# Residue swaps in an antibody Fv modeled against the Docking protein 3 PH domain

The starting design was an antibody Fv modeled against one strand-rich face of the human Docking protein 3 PH domain and its neighboring loops.

Target sequence: PIKDGILYQQHVKFGKKCWRKVWALLYAGGPSGVARLESWEVRDGGLGAAGDRSAGPGRRGERRVIRLADCVSVLPADGESCPRDTGAFLLTTTERSHLLAAQHRQAWMGPICQLAF

Starting design: VH: EVQLQESGPSLVKPSQTLSLTCSVTGDTSNLDFLSWIRKFPGNKLEYMGYIDFDGDTYYHPSLKSRISITRDTSKNQYYLQLNSVTTEDTATYYCASSVGSVWGAGTTVTVSS VL: DIVLTQSPATLSVTPGDSVSLSCRASQSVDFFLHWYQQKSHESPRLLIKYATSLESGIPSRFSGSGSGTDFTLSINSVETEDFGMYFCQQFDMDQSTFGGGTKLEIK

Structure prediction before any mutation:
Amino acid sequence: PIKDGILYQQHVKFGKKCWRKVWALLYAGGPSGVARLESWEVRDGGLGAAGDRSAGPGRRGERRVIRLADCVSVLPADGESCPRDTGAFLLTTTERSHLLAAQHRQAWMGPICQLAF
Amino acid sequence: EVQLQESGPSLVKPSQTLSLTCSVTGDTSNLDFLSWIRKFPGNKLEYMGYIDFDGDTYYHPSLKSRISITRDTSKNQYYLQLNSVTTEDTATYYCASSVGSVWGAGTTVTVSS
Amino acid sequence: DIVLTQSPATLSVTPGDSVSLSCRASQSVDFFLHWYQQKSHESPRLLIKYATSLESGIPSRFSGSGSGTDFTLSINSVETEDFGMYFCQQFDMDQSTFGGGTKLEIK
């Protein structure tokens, strides 16, 4: 991968918008596969939260993949409420929009745009 | 690029608290979390824990009762406290960025009477 | 805890030899396994991340392979500066452990 790090992904839980912390890998594409953003959910309560170590499948979460060939736009999302010390951006694909947040959103948005467009 | 430097005492007496500082300079755009790792005599490495940019922490279970990792974002400093030390805590202590791409130079701490 | 077992403990070679260092995990770590080199009186240096990804600035004679529980660090044509300790680390944001290390030394 050409970049890795923590992202937050917005989702709806019990009718409320919530932020899910994920570990994300950005691939430029090549022998290992297409240009893509892969992510795994970090367990509930954040990276340092104490939890049952025997949780089994899904402890790291399921792998989620966004193919950069499917991306239509990558735009800042300045009006969104987001985790402290993060900036939000909207990654729109042909199938859906993904609202994401990062400590340094331009460090993600720049490479994603280069790979997608 | 980020630079890391550990500082603190080189000698600590048993039962006291070991306190170390990791000073961070340079480009922090890839510093999602900061780890503390130590190397014992005999070339054994132990991952002690991390603190991320949100302030969330992870501690190795064997240390959880004695360890505290904190930060001061205004100073770009990260801190390790290890309570009730014994001679078995004698080691070289490192801070490291995220998935270990940058390490500090390390600081050797001896726990001795 | 996930235990990482590195073998051999010591590997004695002549410059120019090609070598393979093993790291075995007590349970699957998928590809969340990283390799470090540490020479005497130096900090560890990241060589390979995510089992196979060569870190920027690391010579191409280093390569990583494997997934799940069995991982290999390969050095094609060892050079004199390659002698030292090699450690594997598993890290998946939930926990992290290091292997016991392999010492690569001159024969």
């Amino acid at each position: 991968p050409i970049k890795d790090g923590i992202l937050y992904q917005q989702h709806v839980k019990f009718g409320k918008k919530c932020w899910r912390k994920v570990w994300a890998l950005l691939y430029a594409g090549g022998p290992s596969g297409v240009a893509r953003l892969e992510s795994w959910e970090v367990r509930d309560g954040g990276l340092g939260a104490a939890g049952d170590r025997s949780a089994g499948p899904g402890r790291r979460g399921e792998r989620r993949v966004i193919r950069l060939a499917d991306c239509v736009s990558v735009l800042p999302a300045d009006g969104e409420s987001c985790p402290r010390d993060t900036g939000a951006f909207l990654l729109t694909t042909t199938e859906r929009s993904h609202l994401l947040a990062a400590q340094h959103r331009q460090a993600w948005m720049g490479p994603i745009c280069q790979l997608a467009f | 690029e980020v630079q890391l430097q550990e500082s603190g005492p080189s000698l600590v007496k048993p039962s006291q608290t070991l306190s170390l500082t990791c000073s961070v300079t340079g480009d922090t755009s890839n510093l999602d979390f900061l780890s503390w790792i130590r190397k014992f005599p005999g070339n054994k490495l132990e991952y002690m824990g991390y603190i991320d940019f949100d302030g969330d922490t992870y501690y190795h279970p064997s240390l959880k009762s004695r360890i505290s990792i904190t930060r001061d974002t205004s100073k770009n400093q990260y801190y390790l406290q290890l309570n009730s030390v014994t001679t078995e805590d004698t080691a070289t202590y490192y801070c490291a960025s995220s998935v270990g791409s940058v390490w500090g130079a390390g600081t050797t701490v001896t726990v001795s009477s | 805890d996930i235990v990482l077992t590195q073998s051999p403990a010591t590997l004695s070679v002549t410059p120019g030899d090609s070598v393979s260092l093993s790291c075995r995990a007590s349970q699957s770590v998928d590809f969340f396994l990283h390799w470090y080199q540490q020479k005497s009186h130096e900090s560890p240096r990241l060589l390979i991340k995510y089992a196979t990804s060569l870190e920027s600035g690391i010579p191409s004679r280093f390569s990583g392979s494997g997934s799940g529980t069995d991982f290999t660090l390969s050095i094609n044509s060892v050079e004199t500066e390659d002698f030292g300790m090699y450690f594997c680390q598993q890290f998946d944001m939930d926990q992290s452990t290091f292997g016991g290390g392999t010492k690569l030394e001159i024969k």

Binder residues carry the prefix H: (heavy) or L: (light), and unprefixed residues belong to the target. Numbering is sequential along each chain. All structures and outcomes were computed rather than measured, so every effect on binding is a prediction.

The heavy chain lay over Ile6, Tyr8, Lys21 and Gln103, the light chain covered Asp4, Leu25, Trp40, Arg43 and Arg60, and both met at Trp23. Each trial modified the best design so far, called the parent sequence.

## Trial 1: H:p.Ser29Thr, H:p.Phe33Tyr, H:p.Asp56Glu, L:p.Ser28Gly

In CDR-H1, H:Ser29 rested against His104 and H:Phe33 against Trp23. H:Asp56 in CDR-H2 paired with Lys21, while L:Ser28 in CDR-L1 had no steady partner. The variant ranked about level with the parent sequence and was not kept. The conservative heavy-chain replacements retained their partners, which probably explains the tie.

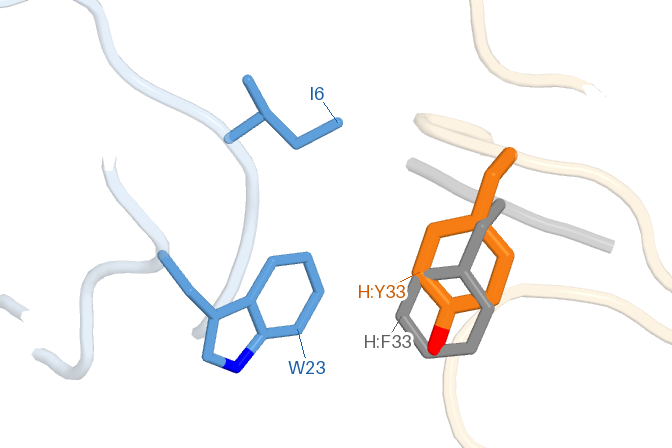
H:p.Phe33Tyr is shown near Ile6 and Trp23, with the old side chain gray, the new one orange and target residues blue. Here and below, any dashes link polar atoms that lie close in one sampled model; the discussion ignores those that don't recur across predictions.

## Trial 2: H:p.Tyr50Phe, L:p.Ser28Gly

Neither H:Tyr50 in CDR-H2 nor L:Ser28 touched the target consistently. Swapping them was not expected to change affinity appreciably, and the parent sequence stayed. Their replacements were equally uninvolved. The salt bridge from framework L:Lys49 to Asp4 disappeared, apparently at little cost.

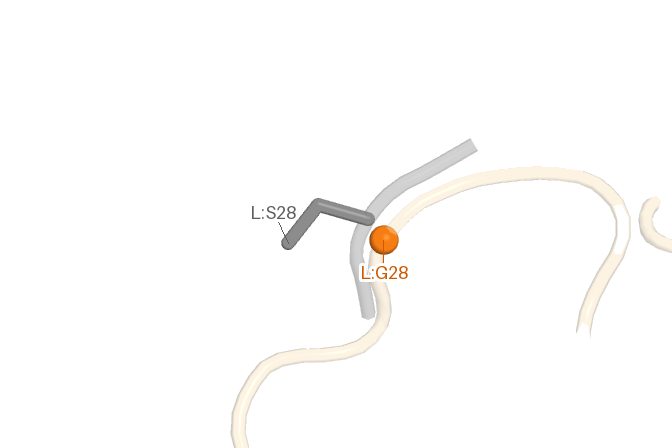
L:p.Ser28Gly is shown, with no target residue close enough to be drawn.

## Trial 3: H:p.Asp52Thr, L:p.Tyr50Arg

H:Asp52 in CDR-H2 touched Ile6 and formed a salt bridge with Lys21. L:Tyr50 in CDR-L2 lay against Pro1, Asp4 and Leu25 and hydrogen-bonded to Asp4 and Trp23. The variant ranked far worse and could not be docked reliably. Threonine lacks the charge and arginine the aromatic ring, so either swap could have been responsible.

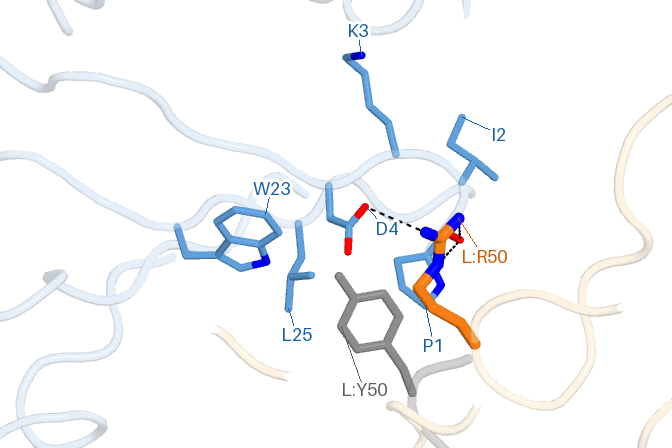
L:p.Tyr50Arg is shown with Pro1, Asp4, Trp23 and Leu25.

## Trial 4: H:p.Thr28Leu, H:p.Tyr58Phe

H:Thr28 in CDR-H1 grazed His104, and H:Tyr58 in CDR-H2 brushed Arg43 and Leu47. The result was essentially a tie, leaving the parent sequence in place. The pose moved, but H:Leu28 remained marginal and H:Phe58 had no steady contact, suggesting that these rim positions contributed little.

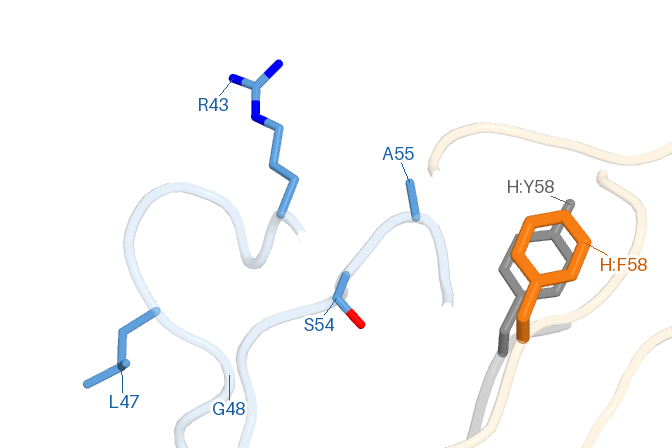
H:p.Tyr58Phe is shown near Arg43 and Leu47.

## Trial 5: H:p.Asp54Leu, H:p.Asp56Tyr

Both CDR-H2 aspartates formed salt bridges with Lys21, and H:Asp54 also packed against and hydrogen-bonded to Tyr8. Replacing them was expected to enhance affinity, and the variant became the parent sequence.

In a shifted pose, H:Leu54 leaned on Tyr8, H:Tyr56 reached Gly48, and H:Asp32 gained a hydrogen bond to Gln103. Exposed salt bridges often yield little because their charges must shed water. With H:Asp52 still available to Lys21, trading clustered acids for nonpolar surface may have been favorable.

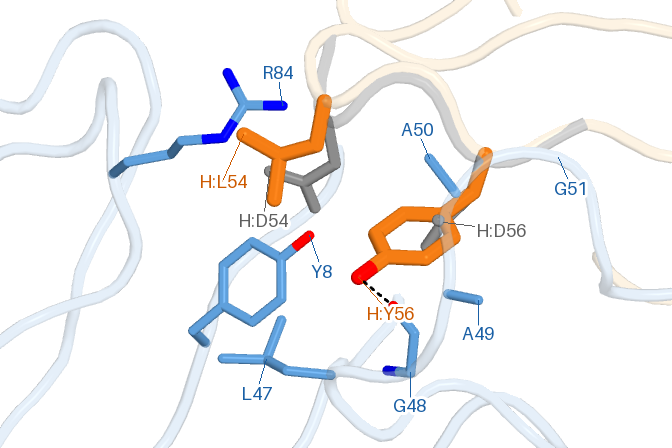
H:p.Asp54Leu and H:p.Asp56Tyr are shown with Tyr8, Leu47 and Gly48.

## Trial 6: H:p.Ser29Arg, L:p.Phe31Lys

H:Ser29 sat against His104, while L:Phe31 in CDR-L1 covered Leu25 and Trp40. The variant was superior by the score, and both swaps were carried forward.

The pose shifted again, with H:Arg29 still against His104. L:Lys31 kept the Trp40 contact and added a hydrogen bond to Tyr27 and a salt bridge to Glu38, although it approached the like-charged Arg36. Lysine's aliphatic stem and charged tip plausibly suited this mixed patch, but its contribution was not isolated.

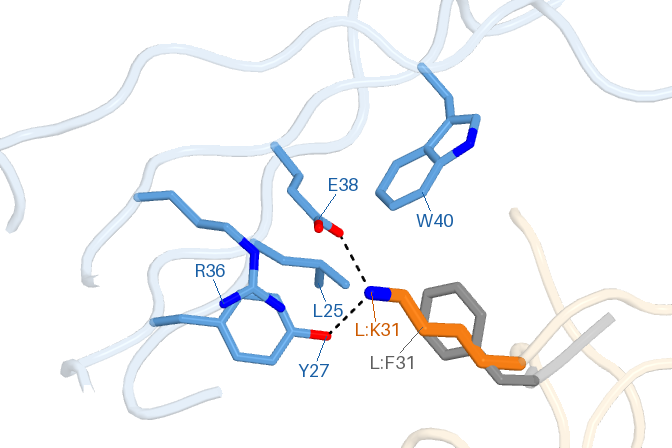
L:p.Phe31Lys is shown among Leu25, Tyr27, Arg36, Glu38 and Trp40.

## Trial 7: H:p.Phe33Ala, H:p.Phe53Thr, H:p.Tyr56Asp, L:p.Asp92Asn

H:Phe33 contacted Trp23, and H:Phe53 in CDR-H2 nestled among Ile6, Tyr8, Thr86 and Gln103. H:Tyr56 now lay on Gly46 and Leu47, and L:Asp92 in CDR-L3 paired with Arg60. These swaps were expected to reduce affinity greatly, and no credible pose emerged. Stripping aromatic surface while neutralizing an ion pair probably removed too much support.

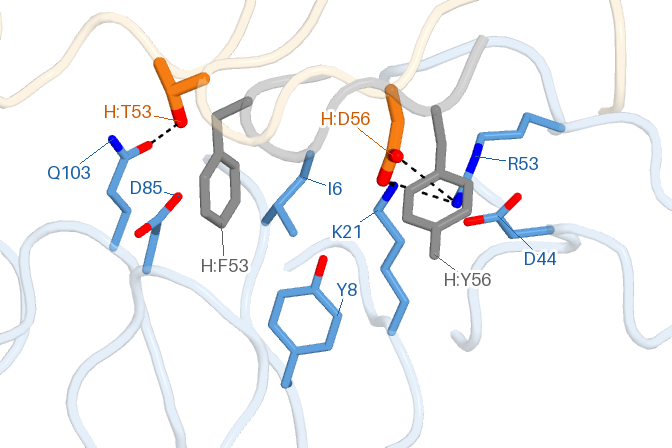
H:p.Phe53Thr and H:p.Tyr56Asp are shown with Ile6, Tyr8, Lys21 and Gln103.

## Trial 8: H:p.Asp32Tyr, H:p.Phe53Val, L:p.Lys31Leu, L:p.Tyr50Glu

H:Asp32 in CDR-H1 touched Gly5 and Ile6 and bonded to Gln103, beside the patch occupied by H:Phe53. L:Lys31 paired with Glu38, and L:Tyr50 bridged Asp4 and Trp23. The variant was far inferior by the score, and its placement was uncertain. Glutamate may have been repelled by Asp4, and valine offered less surface than phenylalanine, but no single cause could be assigned.

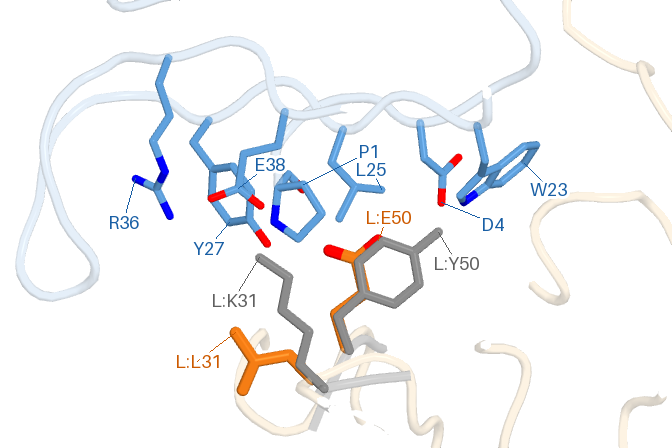
L:p.Tyr50Glu and L:p.Lys31Leu are laid onto the earlier pose near Asp4, Trp23, Leu25 and Glu38.

## Trial 9: H:p.Asp32Asn, H:p.Phe33Tyr, H:p.Tyr50Gln, L:p.Tyr50Arg

H:Asp32 bonded to Gln103, H:Phe33 met Trp23, and H:Tyr50 had by now acquired a hydrogen bond to Asp44. L:Tyr50 still covered Pro1, Asp4 and Leu25. This combination ranked much worse, without a dependable pose. Because H:Tyr33 had been tolerated in trial 1, suspicion fell on the other swaps, especially the recurring loss of L:Tyr50.

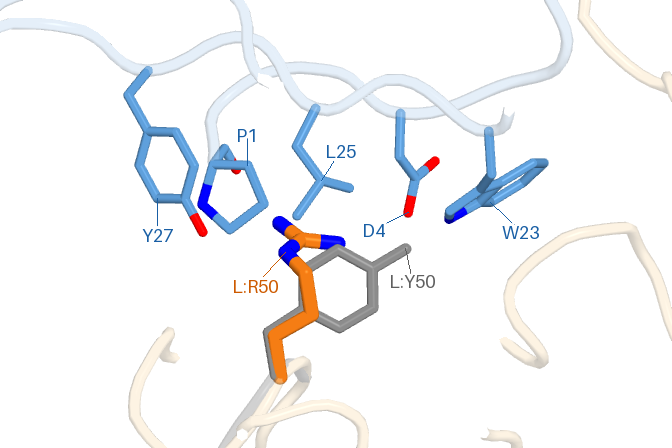
L:p.Tyr50Arg is laid onto the earlier pose beside Pro1, Asp4, Trp23 and Leu25.

## Trial 10: H:p.Tyr56Asp, L:p.Lys31Pro, L:p.Asp94Gly, L:p.Gln95Leu

H:Tyr56 lay on Gly46 and Leu47, and L:Lys31 engaged Tyr27, Glu38 and Trp40. In CDR-L3, L:Asp94 held Arg43 through a salt bridge and a backbone hydrogen bond, while L:Gln95 had no steady partner. Predicted affinity was about unchanged, so the parent sequence was retained.

H:Asp56 only grazed Lys21, L:Pro31 kept just Trp40, and neither CDR-L3 replacement engaged the target. The lost interactions may have been dispensable, or offset by a new backbone hydrogen bond between L:Asp30 and Arg60.

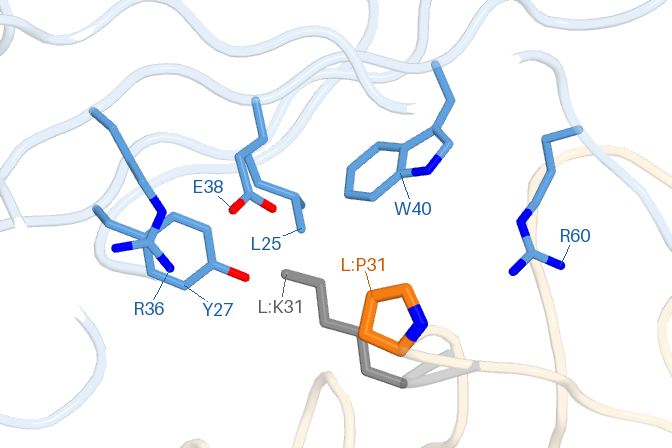
L:p.Lys31Pro is shown with Tyr27, Glu38, Trp40 and Arg60.

## Trial 11: H:p.Leu31Arg, L:p.Asp92Glu

H:Leu31 in CDR-H1 made a backbone hydrogen bond with Gln103, and L:Asp92 formed a salt bridge with Arg60. A large drop in affinity was predicted, and the complex could not be modeled with confidence. The contacts did not explain this, since both interactions could in principle have survived. Altered loop shape or side-chain reach remained possibilities.

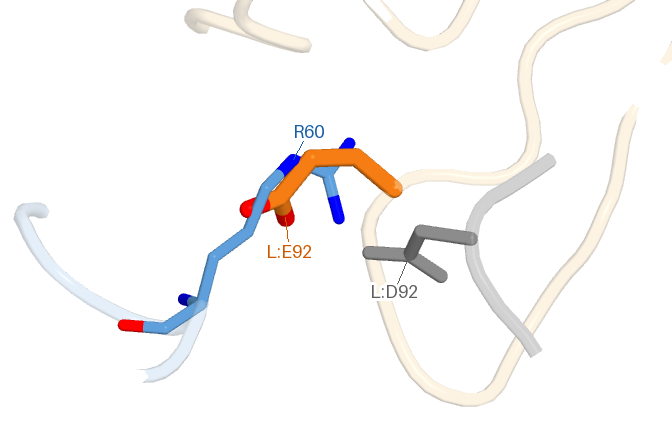
L:p.Asp92Glu is laid onto the earlier pose next to Arg60.

## Trial 12: H:p.Asp32Ala, H:p.Tyr56Lys, L:p.Ser28Gly, L:p.Asp94Tyr

H:Asp32 bonded to Gln103, H:Tyr56 lay on Gly46 and Leu47, L:Ser28 skimmed Arg60, and L:Asp94 held Arg43. The variant ranked far below the parent sequence and found no reliable orientation. Alanine could not supply the side-chain hydrogen bond, lysine may have been repelled by Lys21, and tyrosine may have crowded the Arg43 loop.

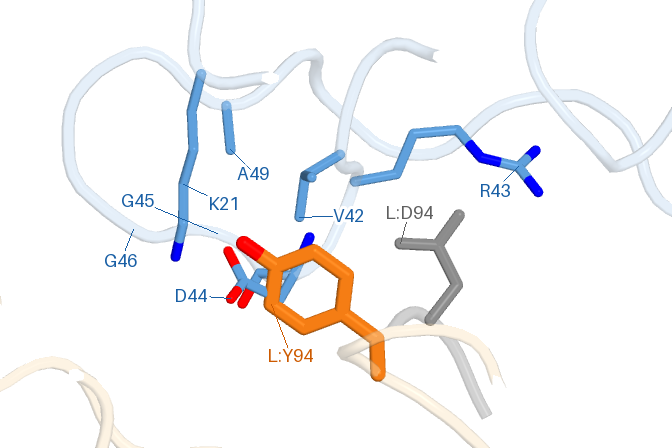
L:p.Asp94Tyr is laid onto the earlier pose near Val42, Arg43 and Asp44.

## Trial 13: H:p.Phe33Gly, H:p.Tyr56Asp

H:Phe33 packed against Trp23, and H:Tyr56 against Gly46 and Leu47. The pair of swaps was inferior by the score. H:Asp56 regained its Lys21 salt bridge, but H:Gly33 made no steady contact, and L:Asp94 lost its packing and backbone bond with Arg43 as the pose moved. Since H:Asp56 had been tolerated in trial 10, uncovering Trp23 was the likelier cause.

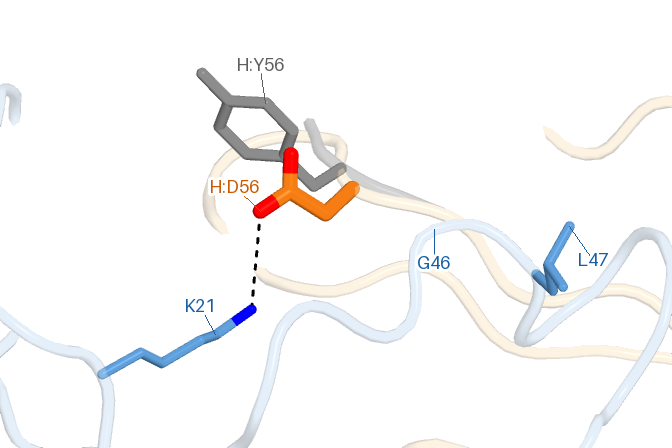
H:p.Tyr56Asp is shown with Lys21, Gly46 and Leu47.

## Trial 14: L:p.Ser28Asn, L:p.Phe32Tyr

In CDR-L1, L:Ser28 lightly touched Arg60, while L:Phe32 packed against Trp40 and Arg60. The variant ranked far worse, with no trustworthy pose. The added hydroxyl may have fitted poorly in a snug site, although an effect of asparagine on the loop could not be excluded.

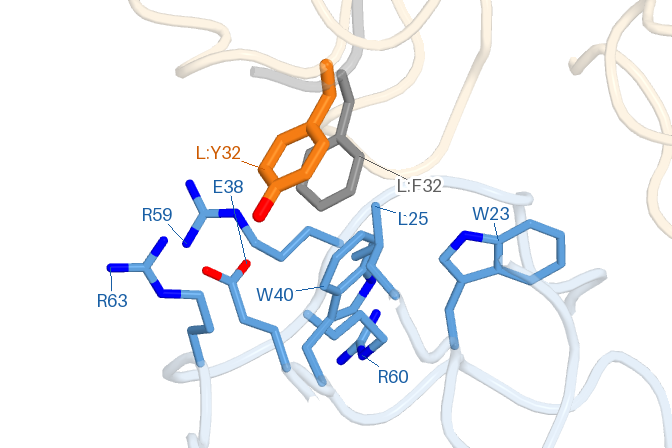
L:p.Phe32Tyr is shown with Trp23, Leu25, Trp40 and Arg60.

## Trial 15: H:p.Thr28Ser, H:p.Phe33Leu, L:p.Met93Pro, L:p.Asp94Gly

H:Thr28 had no steady partner, and H:Phe33 met Trp23. In CDR-L3, L:Met93 covered Ile6, Trp23 and Val42, and L:Asp94 held Arg43. The variant ranked better and became the parent sequence.

H:Leu33 reached both Ile6 and Trp23, L:Pro93 retained Trp23 and Val42, and H:Ser98 took over from H:Val99 against Trp23. H:Ser28 stayed uninvolved, and L:Gly94 only skimmed the target. Better nonpolar fit around Trp23, perhaps helped by a reshaped CDR-L3, could explain the gain, though no swap was isolated.

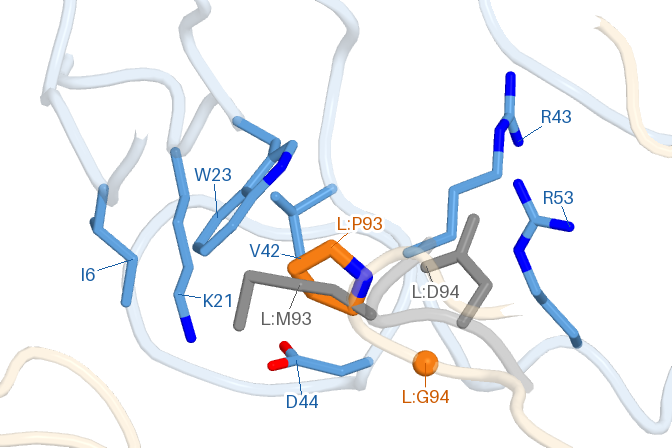
L:p.Met93Pro and L:p.Asp94Gly are shown with Ile6, Trp23, Val42 and Arg43.

## Trial 16: H:p.Arg29His, H:p.Asp32Tyr, H:p.Tyr56Pro, L:p.Asp92Leu

H:Arg29 touched His104, H:Asp32 bonded to Gln103 and the Ile6 backbone, and H:Tyr56 covered Gly46 and Leu47. L:Asp92 now paired with both Arg53 and Arg60. The swaps were expected to reduce affinity and were discarded.

H:His29 made a backbone hydrogen bond with His104, and H:Tyr32 bonded to Asp4 while spreading over Gly5, Ile6 and Trp23. However, H:Pro56 and L:Leu92 made only glancing contact, and H:Leu31 lost its bond to Gln103. The added packing apparently did not repay the lost interactions.

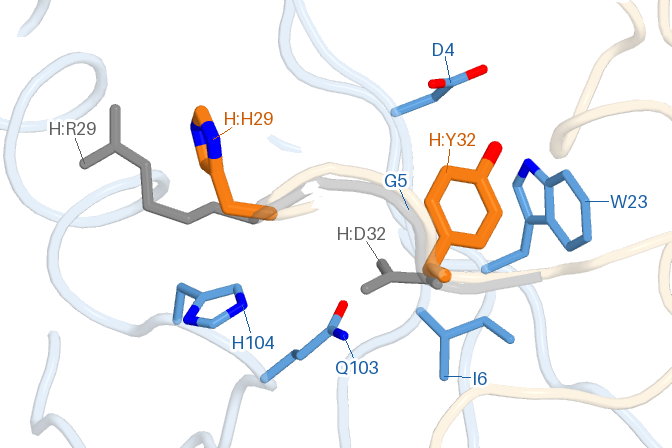
H:p.Asp32Tyr and H:p.Arg29His are shown with Asp4, Ile6, Trp23, Gln103 and His104.

## Trial 17: H:p.Phe53Ser, L:p.Tyr50Arg

H:Phe53 lay among Ile6, Tyr8, Asp85, Thr86 and Gln103, while L:Tyr50 kept its contacts with Pro1, Asp4, Trp23 and Leu25. By the score, the variant was greatly inferior, and its pose was unresolved. Serine probably could not fill the first site, nor arginine reproduce the ring's fit in the second.

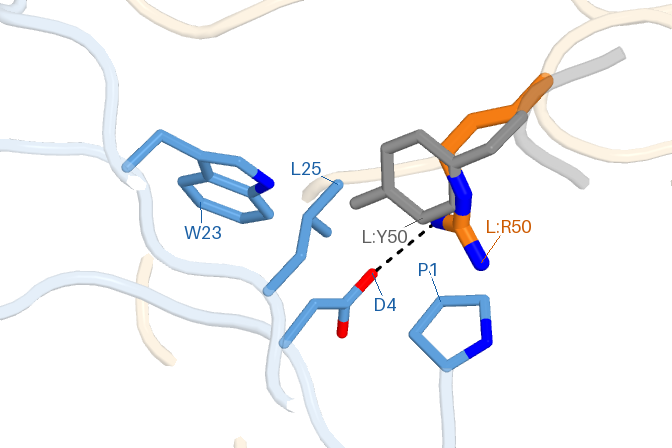
L:p.Tyr50Arg is shown against Pro1, Asp4, Trp23 and Leu25.

## Trial 18: L:p.Phe32Ile, L:p.Ser53Thr

L:Phe32 packed against Trp40 and Arg60, and L:Ser53 in CDR-L2 grazed Pro1. The variant ranked worse and was not kept. L:Thr53 settled against Pro1, but L:Ile32 held only Trp40, and L:Lys31 approached the like-charged Arg63. Together with trial 14, this suggested a preference for a flat, nonpolar ring at L:32.

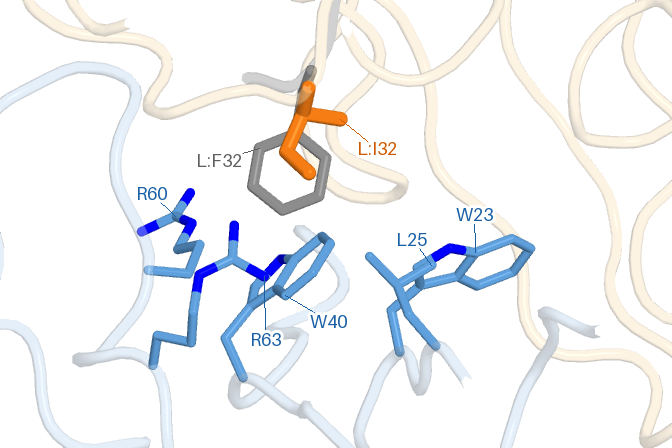
L:p.Phe32Ile is shown with Trp23, Trp40, Arg60 and Arg63.

## The final design

The best design came from trial 15 and included the swaps from trials 5 and 6. It ranked far better than the start, and its interface was predicted with confidence.

Final sequence: VH: EVQLQESGPSLVKPSQTLSLTCSVTGDSRNLDLLSWIRKFPGNKLEYMGYIDFLGYTYYHPSLKSRISITRDTSKNQYYLQLNSVTTEDTATYYCASSVGSVWGAGTTVTVSS VL: DIVLTQSPATLSVTPGDSVSLSCRASQSVDKFLHWYQQKSHESPRLLIKYATSLESGIPSRFSGSGSGTDFTLSINSVETEDFGMYFCQQFDPGQSTFGGGTKLEIK

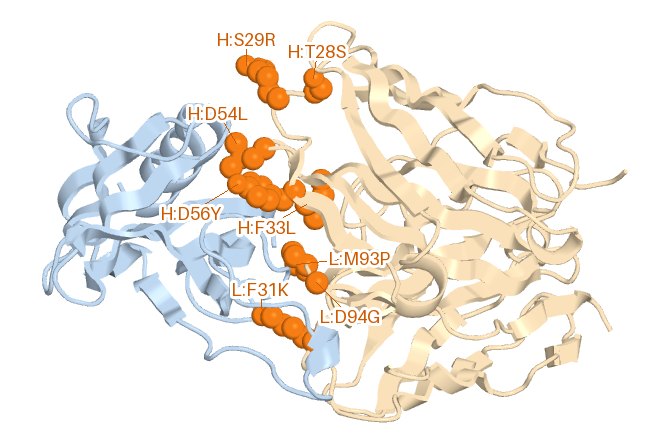
The final complex is shown with the target pale blue, the binder pale orange and side chains differing from the start as orange spheres.

## What the target wants from a binder

The predictions favored nonpolar cover over Ile6 and Trp23, supplied by H:Leu33 and L:Pro93. Around this center they favored aromatic rings: H:Phe53 at Ile6 and Tyr8, L:Phe32 at Trp40 and Arg60, and L:Tyr50 at Pro1 and Leu25, with hydrogen bonds to Asp4 and Trp23. Short acids were preferred at H:32, bonding to Ile6 and Gln103, and at L:92, facing Arg53 and Arg60. Every variant altering one of these rings or acids ranked lower, although always alongside other swaps.

The rim was more permissive. Leucine at H:54 with tyrosine at H:56 was preferred to clustered acids near Lys21, with H:Asp52 retained as its partner. L:Lys31 suited Tyr27 and Glu38 without appearing essential, and the Arg43 salt bridge was expendable. The models argued against very small residues at H:33, smaller side chains at H:53, a charge of either sign at L:50, and assuming that conservative swaps at L:32 or L:92 would be harmless.